# Predicted effects of mutations in a minibinder against a Fic family protein

The target was a Fic family protein from Hyphomicrobiales, and the binder was an 88-residue minibinder. Structures and binding outcomes alike were computed; nothing here was measured in a laboratory.

Target sequence: MMFDDNWDLINGEAAHKIEHLNATNVVNLLEAVIIFYLEHIRLGRPASPPDPSVLREFHRAGTILLLASPGIYRREEVCVGNRATGVIVHQPPPWAEVEGHVETLFRELSEIWTIGDALDAAAYALWRINWVHPFKNGNGRTARAFAYTCLCAKLAVVLPGAPTVIDQIMATRERLGACLKQGDDTFAASGKADLSAMKAYLFELLQIQIASLDEPEQT

Starting binder sequence: RRRFSLEDVVAFVSLFRDNIRDRTDLRAFVFYLQELLDDPPEDDLTDDQIRKLRRILKSALMLLVDEERGGDDDAVEEFREAMDEFLS

A model of the two together, with the target as the first chain:
Amino acid sequence: MMFDDNWDLINGEAAHKIEHLNATNVVNLLEAVIIFYLEHIRLGRPASPPDPSVLREFHRAGTILLLASPGIYRREEVCVGNRATGVIVHQPPPWAEVEGHVETLFRELSEIWTIGDALDAAAYALWRINWVHPFKNGNGRTARAFAYTCLCAKLAVVLPGAPTVIDQIMATRERLGACLKQGDDTFAASGKADLSAMKAYLFELLQIQIASLDEPEQT
Amino acid sequence: RRRFSLEDVVAFVSLFRDNIRDRTDLRAFVFYLQELLDDPPEDDLTDDQIRKLRRILKSALMLLVDEERGGDDDAVEEFREAMDEFLS
Repeated sequence: MMFDDNWDLINGEAAHKIEHLNATNVVNLLEAVIIFYLEHIRLGRPASPPDPSVLREFHRAGTILLLASPGIYRREEVCVGNRATGVIVHQPPPWAEVEGHVETLFRELSEIWTIGDALDAAAYALWRINWVHPFKNGNGRTARAFAYTCLCAKLAVVLPGAPTVIDQIMATRERLGACLKQGDDTFAASGKADLSAMKAYLFELLQIQIASLDEPEQT
Repeated sequence: RRRFSLEDVVAFVSLFRDNIRDRTDLRAFVFYLQELLDDPPEDDLTDDQIRKLRRILKSALMLLVDEERGGDDDAVEEFREAMDEFLS
């Protein structure tokens, strides 16, 4: 299978309803991980990013009852693009290399956790997970959840306000696509992704989320 | 359960305005202000006072985000102004 746009177990309207309910599971998991990180800070534990098991668990929570192998890395080739037109926007690495790329992802994320800020961590996680495409499907929602968790955990804050950064990414997918392309192209050219556009984009969305605190909620 | 009076909230904000020195202090301030605003003492605070506390929270979050990047004098100024508005 070339494109990652089909579910294994169920499709159509029922799959849409399951996706919506699974999104609630992902939000609950995200909150639990952030609470864990707040308690870690209170205990004086060294700061570190979420580990690969957290990444797989976001995927499992988002894809249970939709994929045959929720939370398990792909064993087939996938491409990012439009199945109807055949346009491929990104060719992820061979499936046999996924584990090695995930290992590199978490090593580099740990370095960023030491020397960078929360937007650096979130931008890297969002780009690198999408670039690796470690799962058969559900990579986008998994990357967004994991990146947002990195943002909140590194800040050590349960971020208030709505729409959230995740909600706004869903509403501005063309901008996300442009940021991912900059990362992909510069990575191919030099071996290091330029994520300045992604970081600026996430900062704008974060400002919008935080700015919502100026106004009382409208019922 | 425990309720905060207006005097408690004013003392809390005043204490932090005068004593925040680093990111740890700012994070603690954000944490306790979020706890307060999750269930504000509406018998003791007006809607306008609650709005001003939300402005403080907003500016504290922006300062927390900006401080990692070498500091934005506008973010520090906005945070200070938000606290001064509530305390005035």

The starting design was modelled with its helices 2 and 3 against a largely nonpolar surface of the target. On helix 2, the binder's Arg27 hydrogen-bonded to the backbone of target Lys154 and Leu155 and lay against target Ala156, while Gln34 hydrogen-bonded to the backbone of target Val158. On helix 3, Leu57, Leu61, Met62 and Val65 met target residues including Leu155, Val157, Pro160, Phe203, Leu206, Ile210 and Leu213. Polar contacts framed this patch: Lys58 formed a salt bridge with target Asp214, Glu68 touched target Asp117, and Arg69 sat near target Lys199, which carries the same charge.

Each design below was compared with the running best, which at the outset was this starting design.

## 1. Arg23 to Ile, Lys58 to Asn and Asp66 to Ile

Arg23 to Ile, Lys58 to Asn and Asp66 to Ile were predicted to leave the binder's hold on the target looser than in the running best, which therefore stayed unchanged. Arg23, on helix 2, had made only slight contact with target Leu155, and Ile23 made none that lasted. Ile66 gained contact with target Phe203. At position 58, Asn hydrogen-bonded to Asp214 and to the backbone of Ile210, but the salt bridge was gone, along with contact to Ala211. Asn is uncharged, so a weaker pairing with the acidic Asp214 may have contributed.

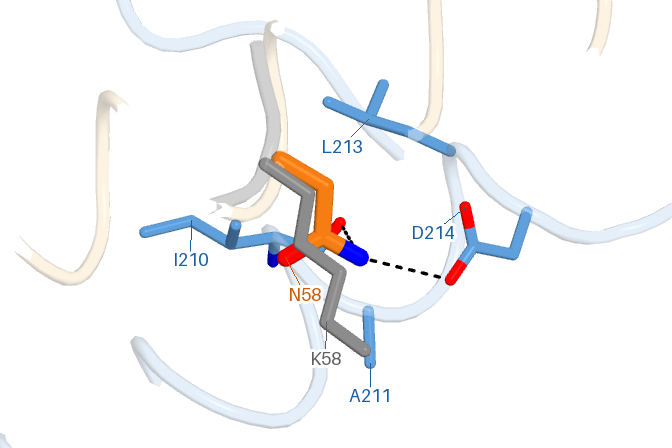
Close-up of Lys58 to Asn with target residues Ile210, Ala211, Leu213 and Asp214; the old side chain is gray, the new one orange and the target's residues blue. Each close-up shows one of several predicted models, with close polar atoms joined by dashes; the description keeps to bonds found in a majority of the models.

## 2. Arg27 to Trp and Leu61 to Phe

Were the binder to take on Arg27 to Trp and Leu61 to Phe, the predicted result would be a large loss of binding. Neither mutation was kept. Arg27 had supplied the hydrogen bonds to the backbone of target Lys154 and Leu155, and Leu61 had nestled against target Val157, Pro160 and Ile210. The model did not place the new complex reliably, so the replacement contacts cannot be read. Both new side chains are bulky and aromatic, and crowding is a plausible cause, though the two effects cannot be separated.

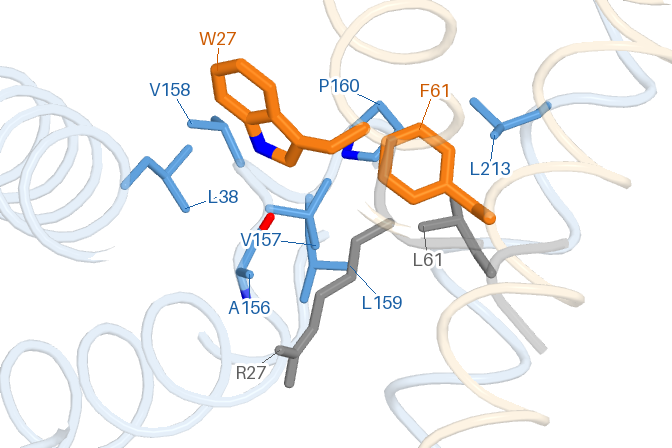
Close-up of Leu61 to Phe and Arg27 to Trp with target residues Leu38, Ala156, Val157, Val158, Leu159, Pro160 and Leu213.

## 3. Arg27 to Glu and Arg54 to Met

Model output for Arg27 to Glu and Arg54 to Met: strongly impaired binding to the target. The running best was again retained. Glu27 still touched target Ala156 but lost both hydrogen bonds to the backbone of Lys154 and Leu155. On helix 3, Met54 gained contact with target Leu213, which Arg54 had only grazed, while the unchanged Val65 lost its contact with target Leu155. A charged Glu resting on the small, nonpolar Ala156 was probably a poor match, but the share owed to each mutation is unknown.

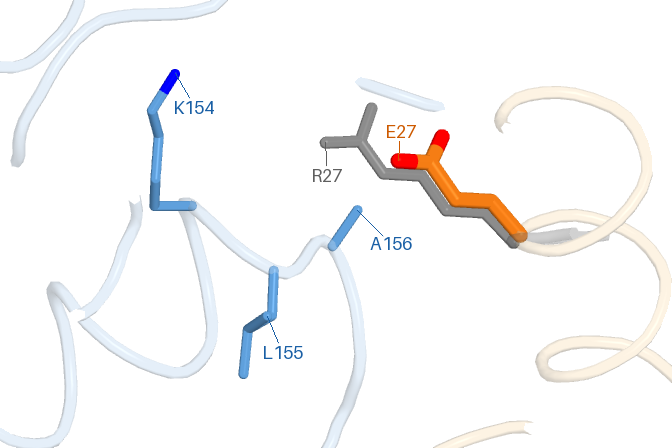
Close-up of Arg27 to Glu with target residues Lys154, Leu155 and Ala156.

## 4. Arg27 to Lys and Gln34 to Ser

With Arg27 to Lys and Gln34 to Ser, the binder was predicted to bind the target far less avidly, and neither change was carried forward. Both positions lie on helix 2, and both original side chains had hydrogen-bonded to the target's backbone: Arg27 at Lys154 and Leu155, Gln34 at Val158. No dependable arrangement emerged for the new pair. Ser is much shorter than Gln and may not have reached Val158, but the model gave no contacts with which to check this.

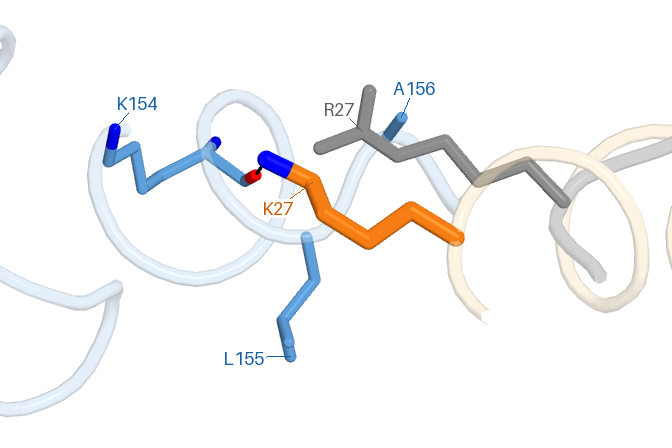
Close-up of Arg27 to Lys with target residues Lys154, Leu155 and Ala156.

## 5. Met62 to Thr and Arg69 to His

Summary for Met62 to Thr and Arg69 to His: a predicted setback, leaving the running best in place. Met62, on helix 3, had filled space beside target Phe203, Gln207 and Ile210; Thr62 kept only a faint contact with Ile210. His69 gained contact with target Leu119 and Phe203, and the binder's Arg54 formed a salt bridge with target Glu217. Glu68, however, now lay close to the like-charged Asp117 of the target. Thr is smaller than Met, and the space it left unfilled may have outweighed the gains.

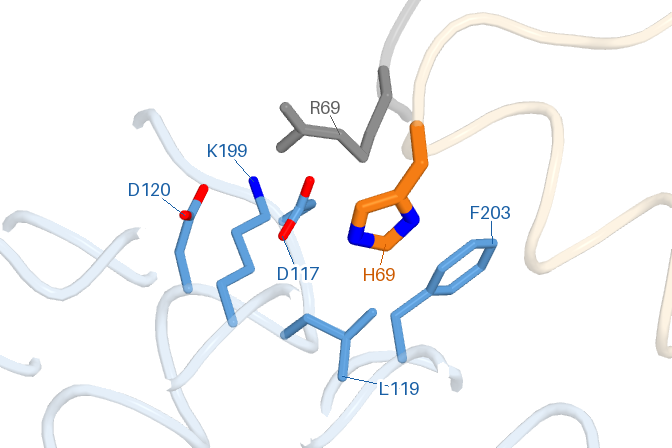
Close-up of Arg69 to His with target residues Asp117, Leu119, Asp120, Lys199 and Phe203.

## 6. Met62 to Phe, Val65 to Ala and Asp66 to Ser

Met62 to Phe, Val65 to Ala and Asp66 to Ser, within the binding region of the binder, were predicted to disfavor binding to the target strongly. None was adopted. Met62 had covered target Phe203, Gln207 and Ile210, Val65 had touched Leu155, Phe203 and Leu206, and Asp66 had only skimmed Phe203. The new complex was not modelled with any certainty. Ala65 offers less nonpolar surface than Val65, which may have hurt, but the three mutations were not tested apart.

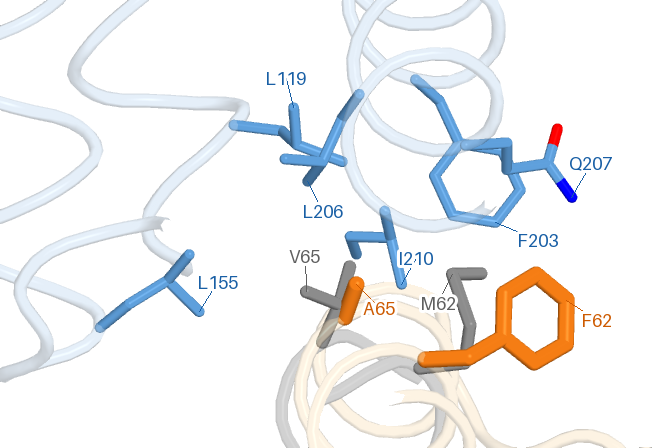
Close-up of Met62 to Phe and Val65 to Ala with target residues Leu119, Leu155, Phe203, Leu206, Gln207 and Ile210.

## 7. Arg55 to His, Val65 to Trp and Arg69 to Asp

Arg55 to His, Val65 to Trp and Arg69 to Asp were predicted to leave the binder's hold on the target much looser than in the running best, which was kept. Arg55 had no steady contact with the target. Val65 sat among target Leu155, Phe203 and Leu206, and Arg69 lay near the like-charged Lys199. Asp69 would have removed that clash of charge, yet the model found no trustworthy placement. Trp is far larger than Val and may not have fitted.

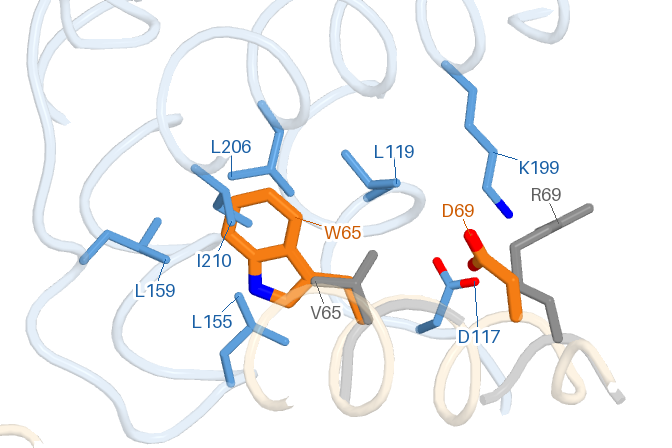
Close-up of Val65 to Trp and Arg69 to Asp, with the variant laid onto the earlier design's pose and target residues Asp117, Leu119, Leu155, Leu159, Lys199, Leu206 and Ile210.

## 8. Met62 to Gln and Val65 to Tyr

Were the binder to take on Met62 to Gln and Val65 to Tyr, a large loss of binding would be expected. The running best did not change. These helix 3 positions had together covered target Leu155, Phe203, Leu206, Gln207 and Ile210. The model could not settle the new complex, so no replacement contacts can be described. Tyr is bulkier than Val and carries a polar group, a doubtful match for Leu155 and Leu206, but Gln62 may have played a part too.

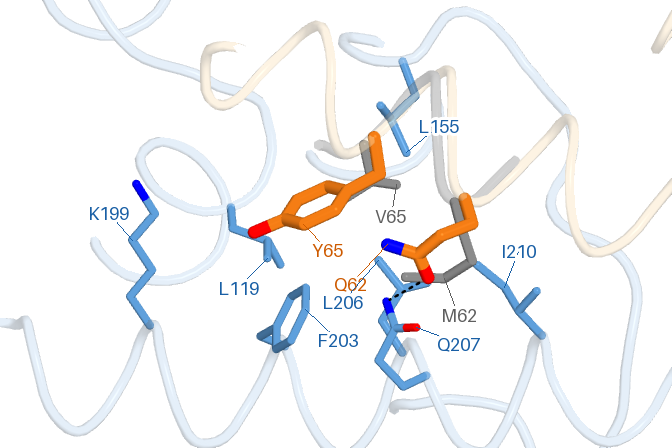
Close-up of Val65 to Tyr and Met62 to Gln with target residues Leu119, Leu155, Lys199, Phe203, Leu206, Gln207 and Ile210.

## 9. Arg27 to Ile and Asp66 to Met

Model output for Arg27 to Ile and Asp66 to Met: greatly improved binding to the target. Both mutations were carried forward in a new running best. Ile27 gave up the hydrogen bonds to the backbone of target Lys154 and Leu155 but kept its contact with Ala156. Met66 settled against target Phe203, which Asp66 had hardly met. Elsewhere, Arg69 gained contact with target Leu119, and Lys58 lost Ala211. Two nonpolar side chains now faced nonpolar target residues, a likely source of the gain, though the mutations were not separated.

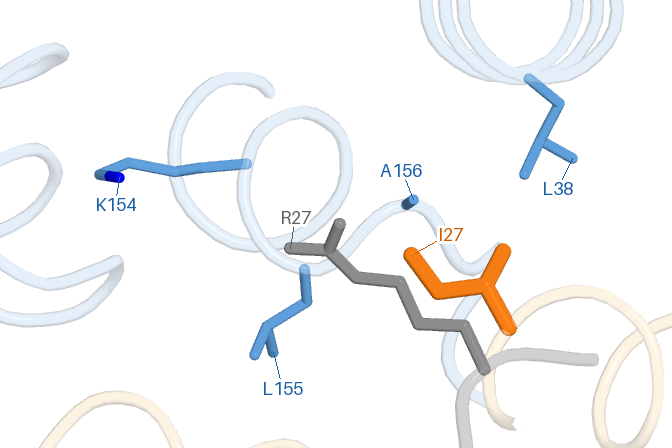
Close-up of Arg27 to Ile with target residues Leu38, Lys154, Leu155 and Ala156.

## 10. Glu68 to Ile and Arg69 to Gln

With Glu68 to Ile and Arg69 to Gln, the binder was predicted to bind the target less avidly, so Glu68 and Arg69 were retained. In the running best, Glu68 formed a salt bridge with target Lys154 and hydrogen-bonded to the backbone of Ala118, while Arg69 formed a salt bridge with target Asp117. Ile68 touched Asp117 and Leu119 instead, and Gln69 moved to Phe203. Leu57 also lost target Leu213, and Val65 lost Leu155. Neither new side chain is charged, so the loss of both salt bridges may explain the result.

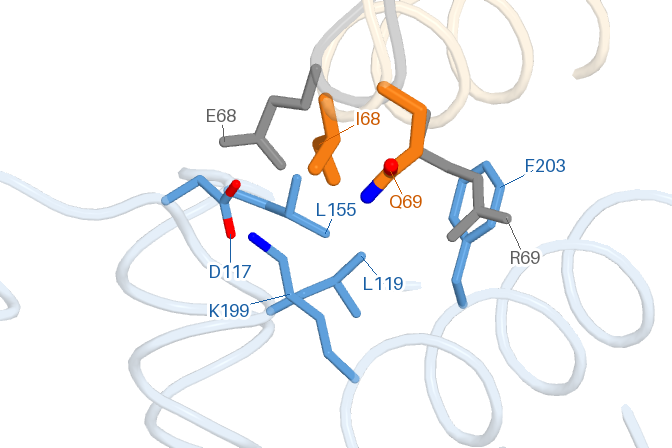
Close-up of Glu68 to Ile and Arg69 to Gln, with the old binder laid onto the new pose and target residues Asp117, Leu119, Leu155, Lys199 and Phe203.

## 11. Ile27 to Tyr, Gln34 to Tyr and Leu61 to Asp

Summary for Ile27 to Tyr, Gln34 to Tyr and Leu61 to Asp: a large predicted setback, with nothing carried forward. Ile27 had rested on target Ala156, Gln34 had hydrogen-bonded to the backbone of Val158, and Leu61 had covered Val157, Pro160 and Ile210. The altered complex had no reliable modelled position. Asp61 would have set a negative charge among nonpolar target residues, a probable handicap, but the two Tyr residues came with it.

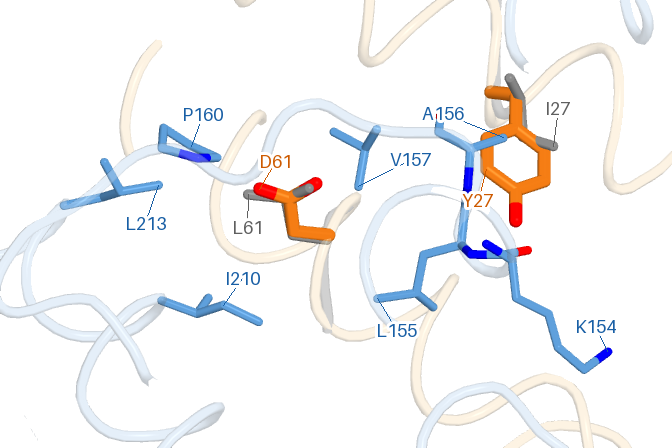
Close-up of Leu61 to Asp and Ile27 to Tyr, with the variant laid onto the earlier design's pose and target residues Lys154, Leu155, Ala156, Val157, Pro160, Ile210 and Leu213.

## 12. Lys58 to Trp, Met62 to Leu and Arg69 to Asn

Lys58 to Trp, Met62 to Leu and Arg69 to Asn, within the binding region of the binder, were predicted to disfavor binding to the target strongly, and the running best stood. Trp58 kept target Ile210 but lost Leu213 and the salt bridge with Asp214. Leu62 made only light contact with Phe203 and Gln207. Asn69 hydrogen-bonded to target Asp117 and Lys199 in place of Arg69's salt bridge with Asp117, and Val30 gained Val157. Trp cannot pair its charge with Asp214 as Lys does, a likely part of the loss.

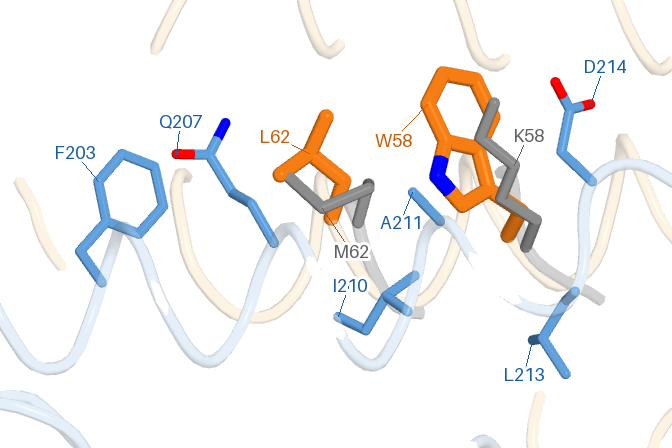
Close-up of Lys58 to Trp and Met62 to Leu with target residues Phe203, Gln207, Ile210, Ala211, Leu213 and Asp214.

## 13. Leu61 to Ile, Leu64 to Ala and Val65 to Ala

Leu61 to Ile, Leu64 to Ala and Val65 to Ala were predicted to leave the binder's hold on the target far looser than in the running best, which was not replaced. The whole binder shifted. Ile61 kept target Pro160 and Ile210 and exchanged Val157 for Leu159. Ala64 made only marginal contacts. Ala65 lost Phe203 and Leu206, though its backbone hydrogen-bonded to the backbone of Leu119. Phe31 gained target Ile41 and Arg42, but Ile27 lost Ala156, and Leu57 and Lys58 both lost Leu213. The two Ala side chains supply less nonpolar surface, which may have loosened the fit.

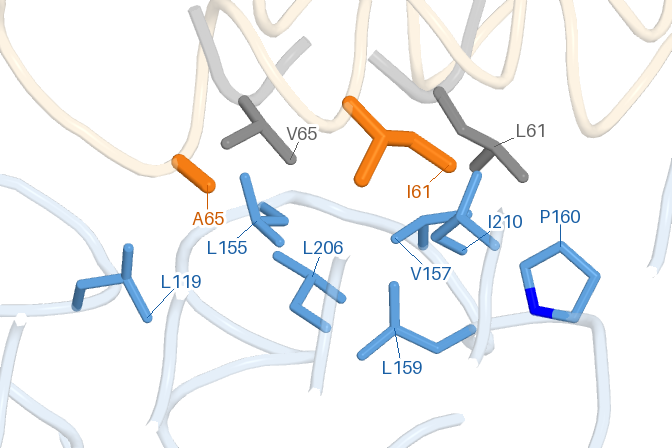
Close-up of Leu61 to Ile and Val65 to Ala with target residues Leu119, Leu155, Val157, Leu159, Pro160, Leu206 and Ile210.

## 14. Leu61 to Thr, Met62 to Gln and Glu68 to Asp

Were the binder to take on Leu61 to Thr, Met62 to Gln and Glu68 to Asp, the predicted result would be an improvement in binding. All three were carried forward in a new running best. Thr61 kept target Pro160 and Ile210 but lost Val157. Gln62 exchanged its contact with Ile210 for a hydrogen bond to target Gln207. Asp68 kept the hydrogen bond to the backbone of Ala118 and gained Leu155, but lost the salt bridge with Lys154 and lay near like-charged Asp117. Arg23 also hydrogen-bonded to the backbone of Leu155, and Ile27 reached Leu38. With gains and losses mixed, the contacts do not single out a cause.

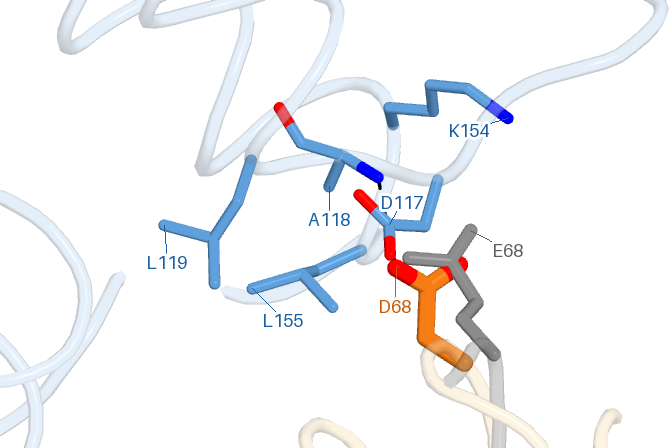
Close-up of Glu68 to Asp with target residues Asp117, Ala118, Leu119, Lys154 and Leu155.

## 15. Phe16 to Gln, Leu36 to Phe and Arg69 to Met

Model output for Phe16 to Gln, Leu36 to Phe and Arg69 to Met: essentially unaltered binding to the target. The mutations were not carried forward. Positions 16 and 36 had no steady target contact before or after. Met69 kept Arg69's contacts with target Leu119 and Phe203 while removing the like charge near Lys199, and Arg54 gained a hydrogen bond to the backbone of Leu213. The preserved contacts at position 69 are consistent with the small overall effect.

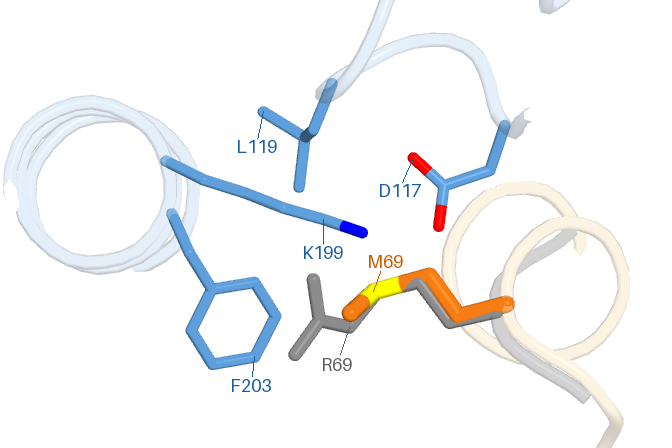
Close-up of Arg69 to Met with target residues Asp117, Leu119, Lys199 and Phe203.

## Final design and what the target favors

The best design overall was design 14, predicted to bind far better than the starting design. It carried Arg27 to Ile, Leu61 to Thr, Met62 to Gln, Asp66 to Met and Glu68 to Asp.

Final binder sequence: RRRFSLEDVVAFVSLFRDNIRDRTDLIAFVFYLQELLDDPPEDDLTDDQIRKLRRILKSATQLLVMEDRGGDDDAVEEFREAMDEFLS

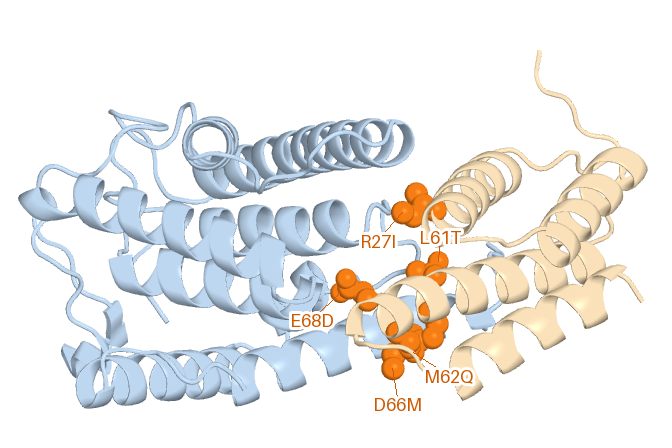
The whole final complex, with the target in pale blue, the binder in pale orange and the side chains that differ from the start as orange spheres.

The predictions favor a binder whose helices 2 and 3 cover the target's nonpolar patch and keep selected polar contacts at its edges. At position 27, beside target Ala156 and Leu38, the modest nonpolar Ile appeared in the improved designs; Trp, Tyr, Glu and Lys all appeared in much weaker ones, always with other mutations. Position 66 favored Met against target Phe203, although Ile made a similar contact in a weaker design.

Val65 is best kept: every design with Ala, Trp or Tyr there was predicted to be much weaker, which suggests a need for a nonpolar side chain of medium size. Lys58 also merits keeping for its salt bridge with target Asp214, since designs with Asn or Trp fared worse. Gln34, which hydrogen-bonds to the backbone of Val158, was never replaced without a large predicted loss.

Other positions depended on their surroundings. Thr61 belonged to an improved design, whereas Phe, Asp and Ile appeared in much weaker ones. Gln62 appeared in both a weak design and the best one, so its value cannot be judged alone. Asp68 was acceptable where Ile68 was not favored, consistent with a polar contact to the backbone of Ala118. At position 69, Arg and Met performed about equally, while His, Gln, Asn and Asp came with losses. What the predictions advise against is bulky aromatic groups at positions 27 and 65, a negative charge at position 61, and loss of the charge at position 58. Because most mutations were tested together, these remain guides rather than isolated effects.